# Designing a minibinder for a PAS domain-containing protein from *Rhodothalassium salexigens*

Target sequence: MRTDFSLDDIAWPGGRIVFQWWCEARRGTSLPTRADFSPTILGRYLSGICLVTVPEAGGALRFRLAGTGIARALGWDPTGHALVDLPAAKPLVDRCCWAVEHRSPYLCCDQPLSVLGKGYLTHSSVVVPLADESGRVAILIGHVHFASSFSR

Starting binder: MKSEEEIEEKKERLEKKAKKIINSSPLSKEQKDQLIDFMNILIDDFPENFDEEEVEKLANQVIKASEQ

A model of the two together, with the target as the first chain:
């Protein structure tokens, strides 16, 4: 997990679009809100989108939405399920909790998808936090890219 | 200055448009249901950032992505 990165560190277009939007939409320490985001900026990369809801009372982080590219890679659609329902979910939960606590984006690059028996696939993700009207981190927007480790 | 009622009416109009486009596609019933839910969540969460033209473009993009 990388927490000190720039736009140039993001190797895939959907991730760059989300991170660039987040950087432009925030003001100082103020986070963007859902009203600032338009899903249409992703265009053909929309299938990699992920929305995660952050409960107010310390409940489980949940997939509000997982794009069709994510569902295809996992072999099932995690939309509506808790993050802990994914196989080997702890690294994902820890990264998302970090983003909530630090009100900051993270980047993961070229991680193997070995736990799903798909070790020939890698995944990369960028995740950015959004606030509600009270300033609390209420949702995370992510973009996930899958690639074959045999494609060079 | 948009009222809550105007926003809800817009959401319903956009959801009907997305559903009509997706149902006209050659996808399976299961894929159509999944994409309709996908579009409804986006419209529900980001209603001020859509119009009919944008919903049409987005629905066609998700249909094309699902045909692979």
């Amino acid at each position: 997990m990388r927490t000190d990165f720039s736009l140039d560190d993001i190797a895939w277009p959907g991730g760059r679009i989300v991170f660039q939007w987040w950087c432009e939409a925030r003001r100082g320490t103020s986070l963007p809100t859902r009203a600032d985001f338009s899903p249409t900026i992703l265009g053909r990369y929309l299938s990699g989108i992920c929305l995660v809801t952050v409960p107010e009372a310390g409940g489980a982080l949940r997939f509000r939405l997982a794009g069709t590219g994510i569902a295809r890679a996992l072999g099932w659609d995690p939309t509506g399920h808790a993050l802990v329902d994914l196989p080997a979910a702890k690294p994902l939960v820890d990264r998302c909790c970090w983003a909530v606590e630090h009100r900051s984006p993270y980047l993961c690059c070229d991680q193997p998808l070995s736990v799903l028996g798909k070790g020939y696939l890698t995944h990369s993700s960028v995740v950015v936090p959004l606030a509600d009207e009270s300033g609390r981190v209420a949702i995370l927007i992510g973009h996930v890219h899958f690639a074959s480790s045999f494609s060079r | 200055m948009k009222s809550e009622e105007e926003i809800e009416e817009k959401k319903e109009r956009l959801e009907k448009k997305a559903k009509k486009i997706i149902n006209s596609s050659p996808l399976s019933k299961e894929q159509k249901d999944q994409l309709i839910d996908f579009m409804n969540i986006l419209i529900d969460d980001f209603p001020e950032n859509f119009d009919e033209e944008e919903v049409e473009k987005l629905a066609n993009q998700v249909i094309k992505a699902s045909e692979q």

Every structure and binding outcome here is a computed prediction, with no experimental measurement behind it.

## The binder's loop

The binder's N49, in the loop between helices 2 and 3, hydrogen-bonds to the backbone of target F37 and rests against F37 and S38. Is the N49→W candidate predicted to be a weaker or stronger partner for the target?

Weaker, it appears, and the starting design remains the current lead. The candidate cannot be placed reliably on the target. Tryptophan may be too bulky for a spot so near the target's backbone.

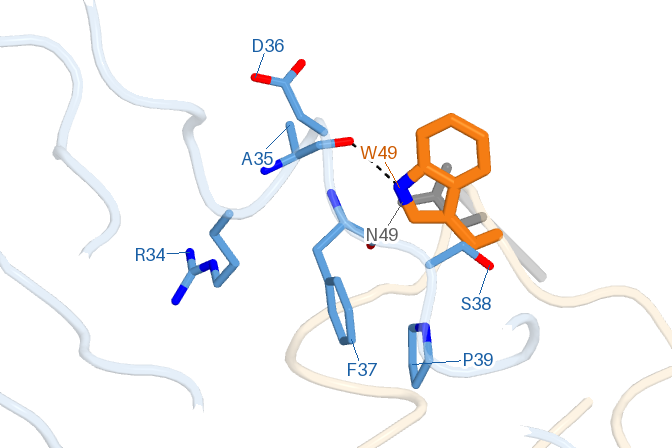
N49→W beside target F37 and S38, with the old side chain in gray, the new one in orange and target residues in blue. These views use one predicted model apiece and draw its polar contacts as dashes; the discussion ignores those that don't recur across predictions.

In the same loop, F46 nestles among target R34, F37, P39 and L51. Could you check whether F46→N gives the target a stronger predicted partner than the current lead?

No, a weaker one, and it is dropped. No dependable binding arrangement emerges. A small polar amide probably cannot cover the largely nonpolar patch that the phenyl ring fills.

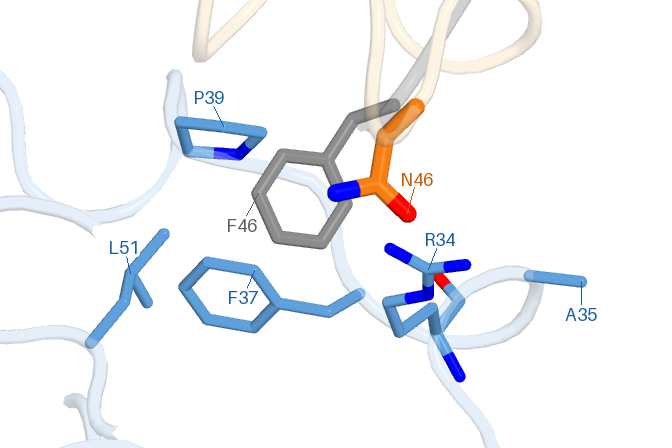
F46→N, laid onto the earlier design's pose, near target R34, F37, P39 and L51.

If you tried N49→T, replacing the binder asparagine that meets target F37 and S38, what outcome for binding would you anticipate?

A predicted improvement, making this the current lead. T49 preserves the hydrogen bond to F37's backbone, still touches F37 and S38, and reaches target A35, although binder F50 loses touch with target T40. Threonine likely suits the site by combining a hydrogen-bonding hydroxyl and a methyl group in a compact side chain.

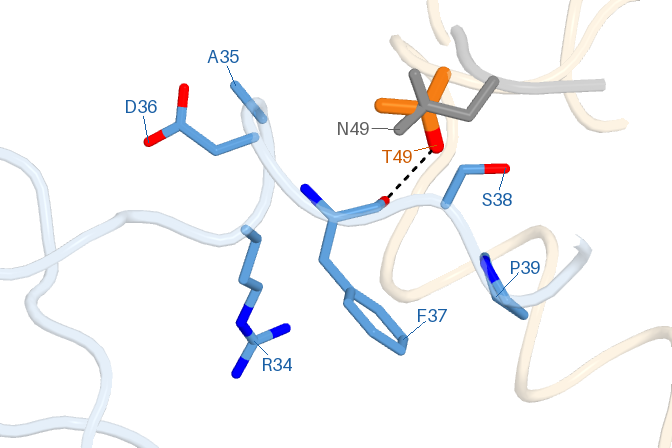
N49→T alongside target A35, F37 and S38.

## Helix 2 beside the target's strand

The binder's I41 lies against R64 and L65 on a target strand. Does I41→N make a weaker or stronger partner in the prediction?

Weaker, it appears, so I41 stays. The model finds no convincing placement for this candidate. Asparagine is probably a poor substitute for a hydrocarbon side chain that can cover L65 and the nonpolar stem of R64.

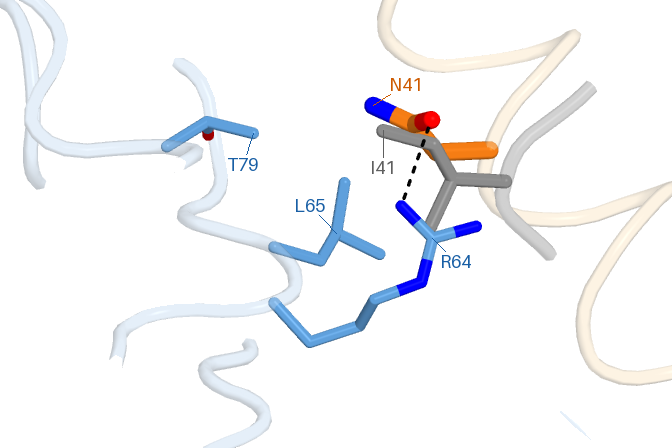
I41→N near target R64 and L65.

Would I41→A, at that same contact with target R64 and L65, be expected to give a stronger partner than the current lead?

No, a weaker one, and it is set aside. A41 only grazes those residues. Alanine is nonpolar and favors helices, but its methyl group seems too short to bridge the gap.

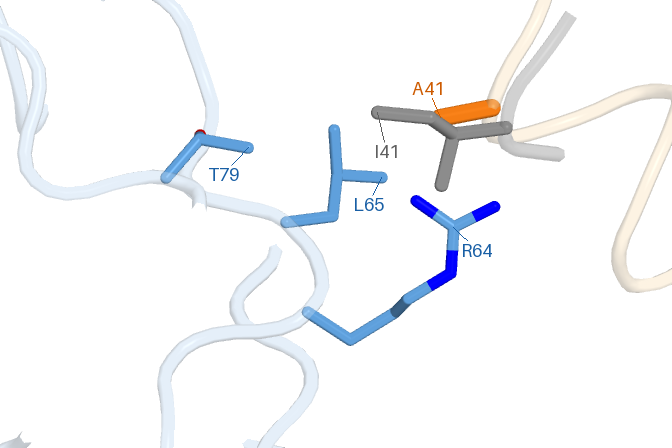
I41→A opposite target R64 and L65.

What would you anticipate from I41→Q, which puts a longer, flexible side chain where the binder's isoleucine meets target R64 and L65?

A decline in predicted binding, leaving the current lead unchanged. How this candidate would sit is uncertain. Reach alone is apparently insufficient when the side chain ends in a polar amide.

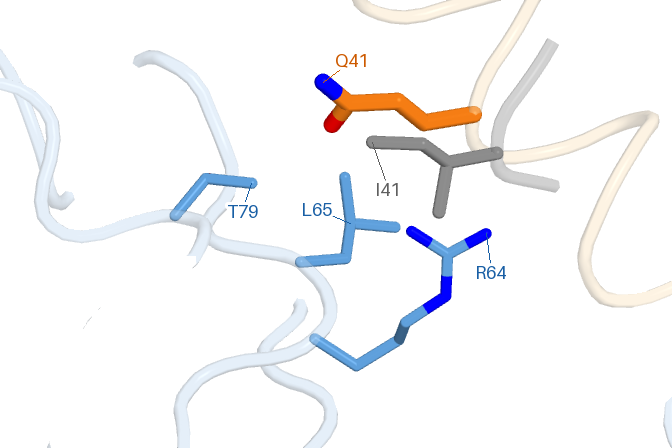
I41→Q next to target R64 and L65.

## Where the loop and helices meet the target

The binder's T49 touches target A35, F37 and S38 and hydrogen-bonds to F37's backbone. Is the T49→M candidate modelled as a weaker or stronger partner?

Weaker, it appears, and threonine is retained. The complex has no trustworthy geometry. Methionine is longer and lacks a hydroxyl, so it may be unable to reproduce the close polar contact.

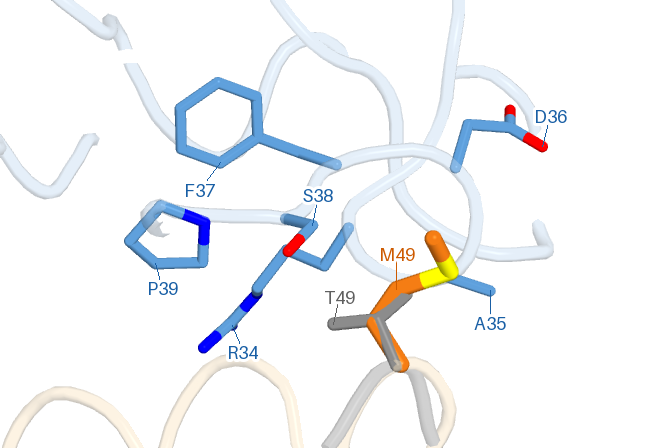
T49→M by target A35, F37 and S38.

In the current lead, binder F46 contacts target R34, F37, P39, L51 and I141. Does F46→Y give the target a stronger predicted partner?

No, a weaker one, so F46 stays. Y46 still meets R34, F37 and P39, but not L51 or I141. Binder T49 loses its hydrogen bond and contact with F37, and binder L58 leaves target T40, while binder F50 regains it. The added hydroxyl may be unwelcome near the nonpolar L51 and I141, shifting the ring and the loop with it.

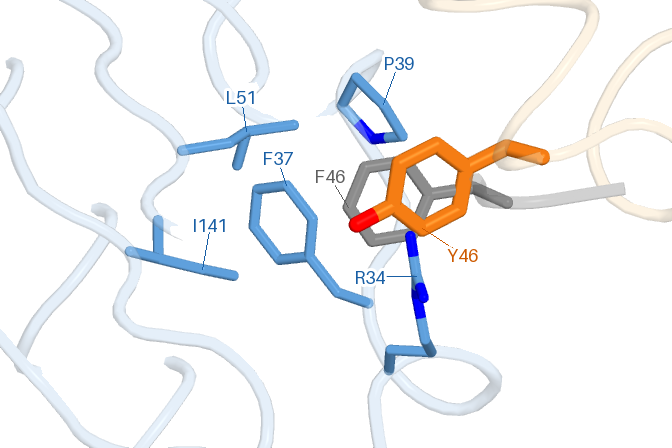
F46→Y among target R34, F37, P39, L51 and I141.

If you tried T49→F, giving up the binder threonine that lies along target A35, F37 and S38, what would you expect for binding?

A computed decline, and the replacement is discarded. F49 touches all of those residues plus target D36, and binder Q34 picks up target T68. However, the hydrogen bond to F37 disappears, binder D44 loses its salt bridge to target R64, D45 no longer rests against that arginine, and L58 leaves target T40. Making room for the ring seems to cost more than its added contact returns.

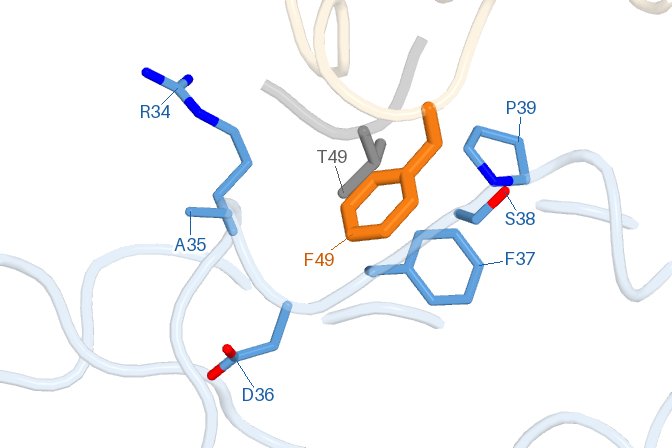
T49→F beside target A35, D36, F37 and S38.

Is I41→W, which enlarges the binder residue lying against target R64 and L65, predicted to make a weaker or stronger partner?

Much weaker, it appears, and the current lead stands. No credible bound arrangement is found. Tryptophan is hydrophobic, but its broad, rigid ring may hold helix 2 away from the target's strand.

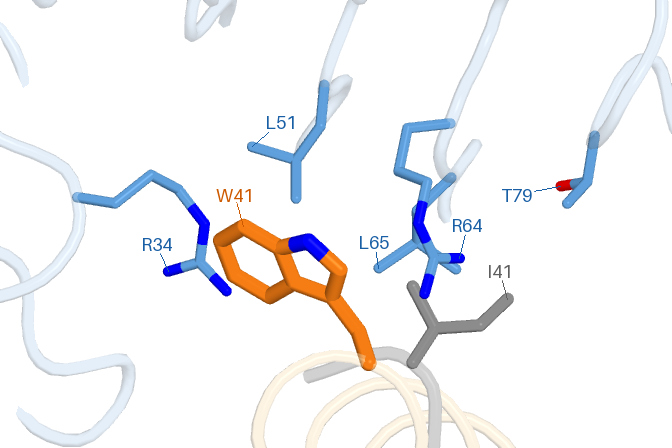
I41→W near target R64, L65 and T79.

Could you check whether T49→P, at the binder's hydrogen bond to target F37, gives a stronger partner in the model?

No, a weaker one, so T49 remains. The binder's position on the target becomes uncertain. Proline is compact, but it has neither a hydroxyl nor a backbone NH to donate a hydrogen bond, and it may also bend the loop unfavorably.

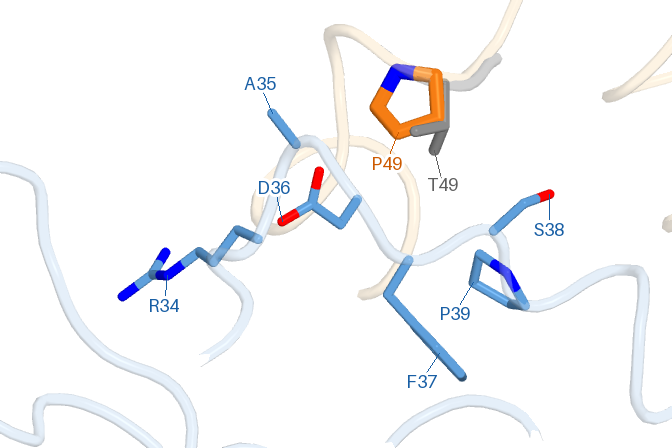
T49→P along target A35, F37 and S38.

## Helix 3

The binder's L58 sits against target T40 and L46. What outcome would you anticipate from L58→F?

A predicted decline, and leucine is kept. F58 maintains those contacts and adds target P39. Elsewhere, binder Q34 reaches target T68 and binder D45 gains a backbone hydrogen bond with target R34, but binder T49 no longer rests against target F37. The ring may nudge the loop out of place, though the contacts do not clearly explain the result.

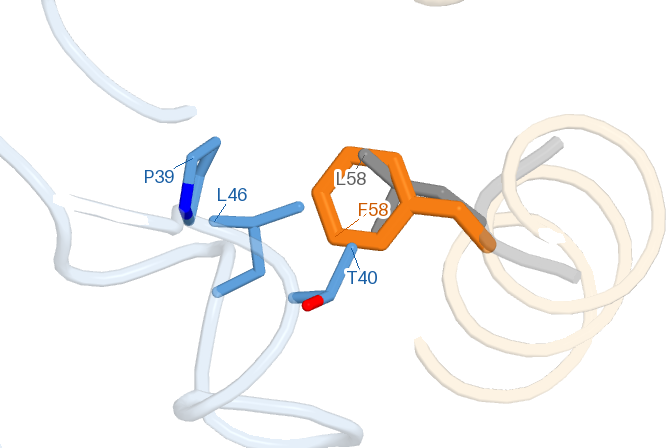
L58→F against target P39, T40 and L46.

Near the end of helix 3, binder A65 has no lasting contact with the target in the current lead. Is the A65→N candidate expected to be a weaker or stronger partner?

Stronger, it appears, and it becomes the current lead, carrying N49→T + A65→N. N65 lightly brushes target G43, R44, L46 and S47, and binder Q61 gains contact with target R44. A polar side chain plausibly suits this partly exposed edge, although such faint contacts leave the explanation tentative.

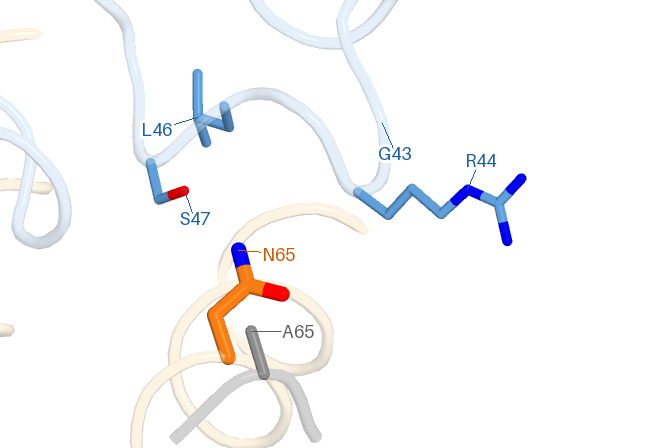
A65→N near target G43, R44, L46 and S47.

## Helix 2 and the adjoining loop

With N65 in place, binder I41 still leans on target R64 and L65. Does I41→W give a stronger predicted partner in this background?

No, a far weaker one, and it is again dropped. The model still cannot settle on a placement. The change on helix 3 apparently does nothing to make room for tryptophan on helix 2.

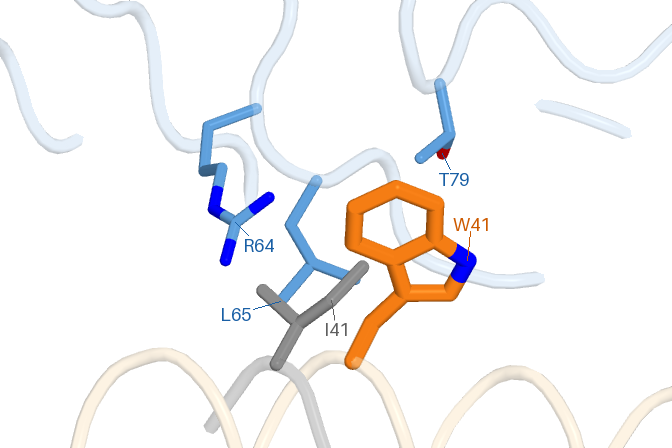
I41→W, in the binder carrying N65, beside target R64 and L65.

The binder's D45 forms salt bridges with target R34 and R64 and also lies against R64. If you tried D45→R, what would you anticipate?

A steep decline in predicted binding, so D45 stays. R45 still touches R64, but now brings a positive charge close to both target arginines. Exchanging attraction for repulsion is the likely cause.

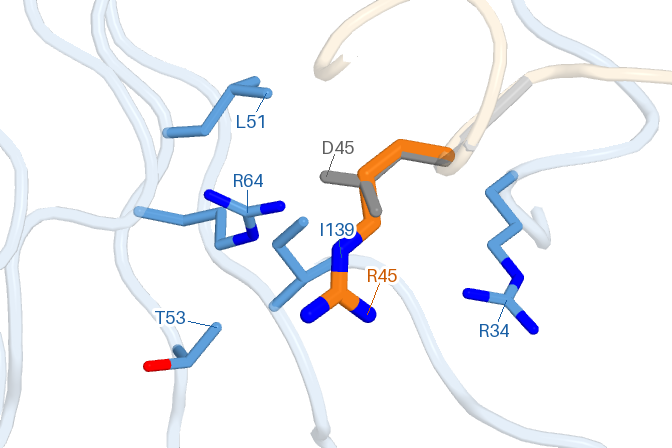
D45→R near target R34 and R64.

In the loop, binder F50 rests on target P39. Is the F50→L candidate computed to be a weaker or stronger partner?

Much stronger, it appears, and the replacement joins T49 and N65 in the current lead. L50 keeps the contact with P39. Binder E48 now touches target A35, while binder L58 loses target L46. A smaller hydrophobic side chain may let the loop settle more comfortably, but these modest shifts do not account for so large a gain.

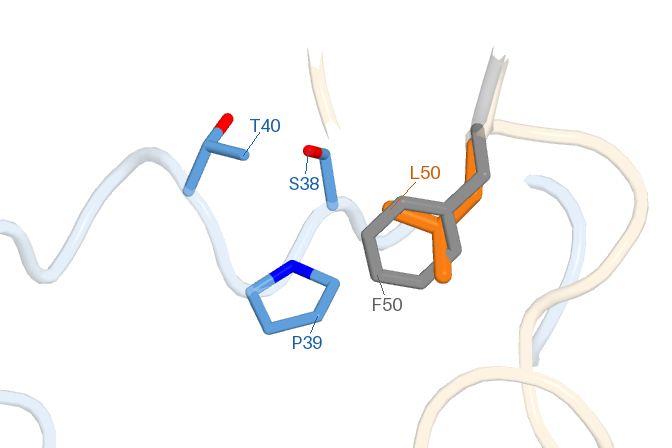
F50→L beside target S38, P39 and T40.

The binder's L42, on helix 2, contacts target P39 and L65. Would L42→Y give the target a stronger predicted partner than the current lead?

No, a much weaker one, and it is not carried forward. Y42 touches P39 but loses L65, and the binder adopts a different orientation. A large ring with a polar tip probably cannot fit the nonpolar space that leucine occupies.

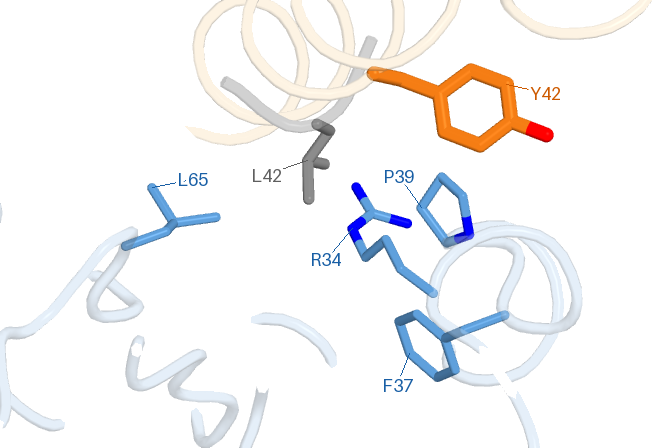
L42→Y near target P39 and L65.

## Along helices 2 and 3

The binder's N40, on helix 2, makes no sustained contact with the target. What would you anticipate for binding from N40→R?

Essentially no predicted change, so N40 is kept. R40 does not engage the target either. Its charge is probably tolerated because, unlike position 45, this position stays clear of the target's arginines.

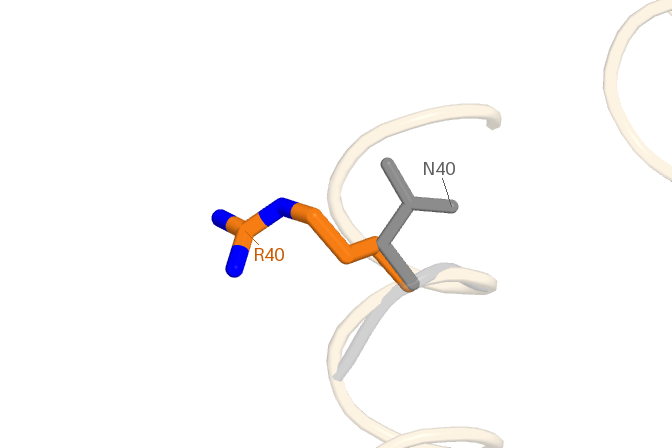
N40→R, with no target residue close enough to be drawn.

On helix 3, binder K57 also lacks a steady target contact. Is the K57→Y candidate predicted to be a weaker or stronger partner?

Apparently neither, and the current lead is retained. Y57 reaches target T40 and G43, yet brings no clear benefit. Contact on this peripheral surface may bury too little to matter.

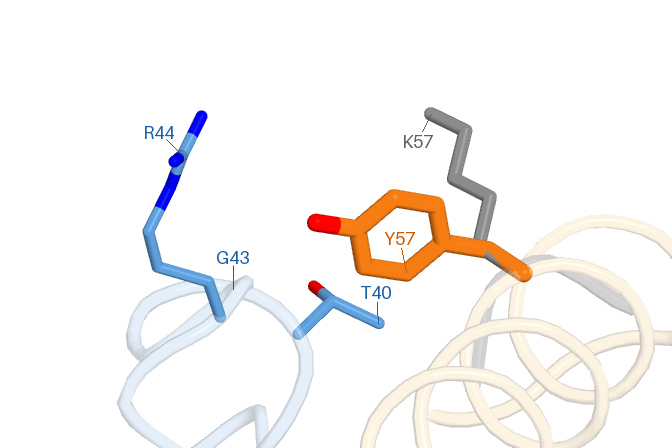
K57→Y next to target T40, G43 and R44.

## The resulting interface

The best design overall carries N49→T + F50→L + A65→N. It is predicted to bind far better than the starting design, and its interface is modelled with confidence.

Final binder: MKSEEEIEEKKERLEKKAKKIINSSPLSKEQKDQLIDFMNILIDDFPETLDEEEVEKLANQVIKNSEQ

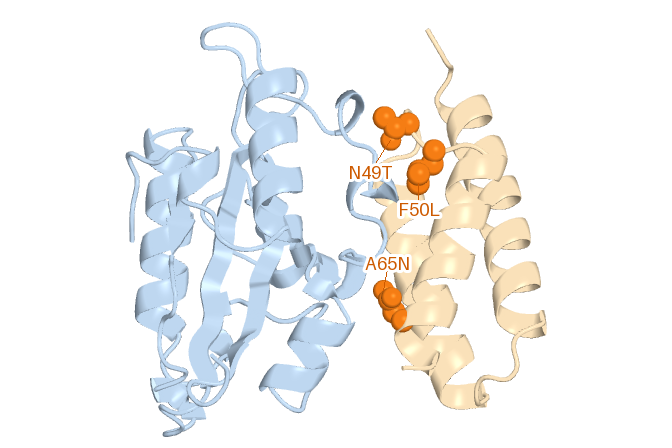
The final complex, with the target in pale blue, the binder in pale orange and the side chains that differ from the start as orange spheres.

What does this target want from a binder?

The predictions favor a closely fitted hydrophobic center. Binder I41 covers target R64 and L65, L42 spans P39 and L65, and F46 sits among R34, F37, P39, L51 and I141. Binder F38, never varied, adds contact with target L46, I49 and L65. Medium-sized aliphatic side chains suit positions 41 and 42, and an unsubstituted phenyl ring suits 46.

Beside that center, the predictions favor negative charge: binder D45 pairs with target R34 and R64, and the untested D44 pairs with R64. The loop does best with a small hydrogen-bonding threonine at 49, against target F37, and leucine at 50, over target P39. On helix 3, leucine is preferred to phenylalanine at 58 and asparagine to alanine at 65, while the replacements tried at 40 and 57 make little difference.

The modelled outcomes argue against polar, tiny or oversized residues at 41, asparagine or tyrosine at 46, tyrosine at 42, large side chains or proline at 49, and above all positive charge facing the target's arginines or bulky rings at 41 and 42. Extra contact is no guarantee of better predicted binding, especially when it disturbs the salt bridges or the loop's hold on target F37.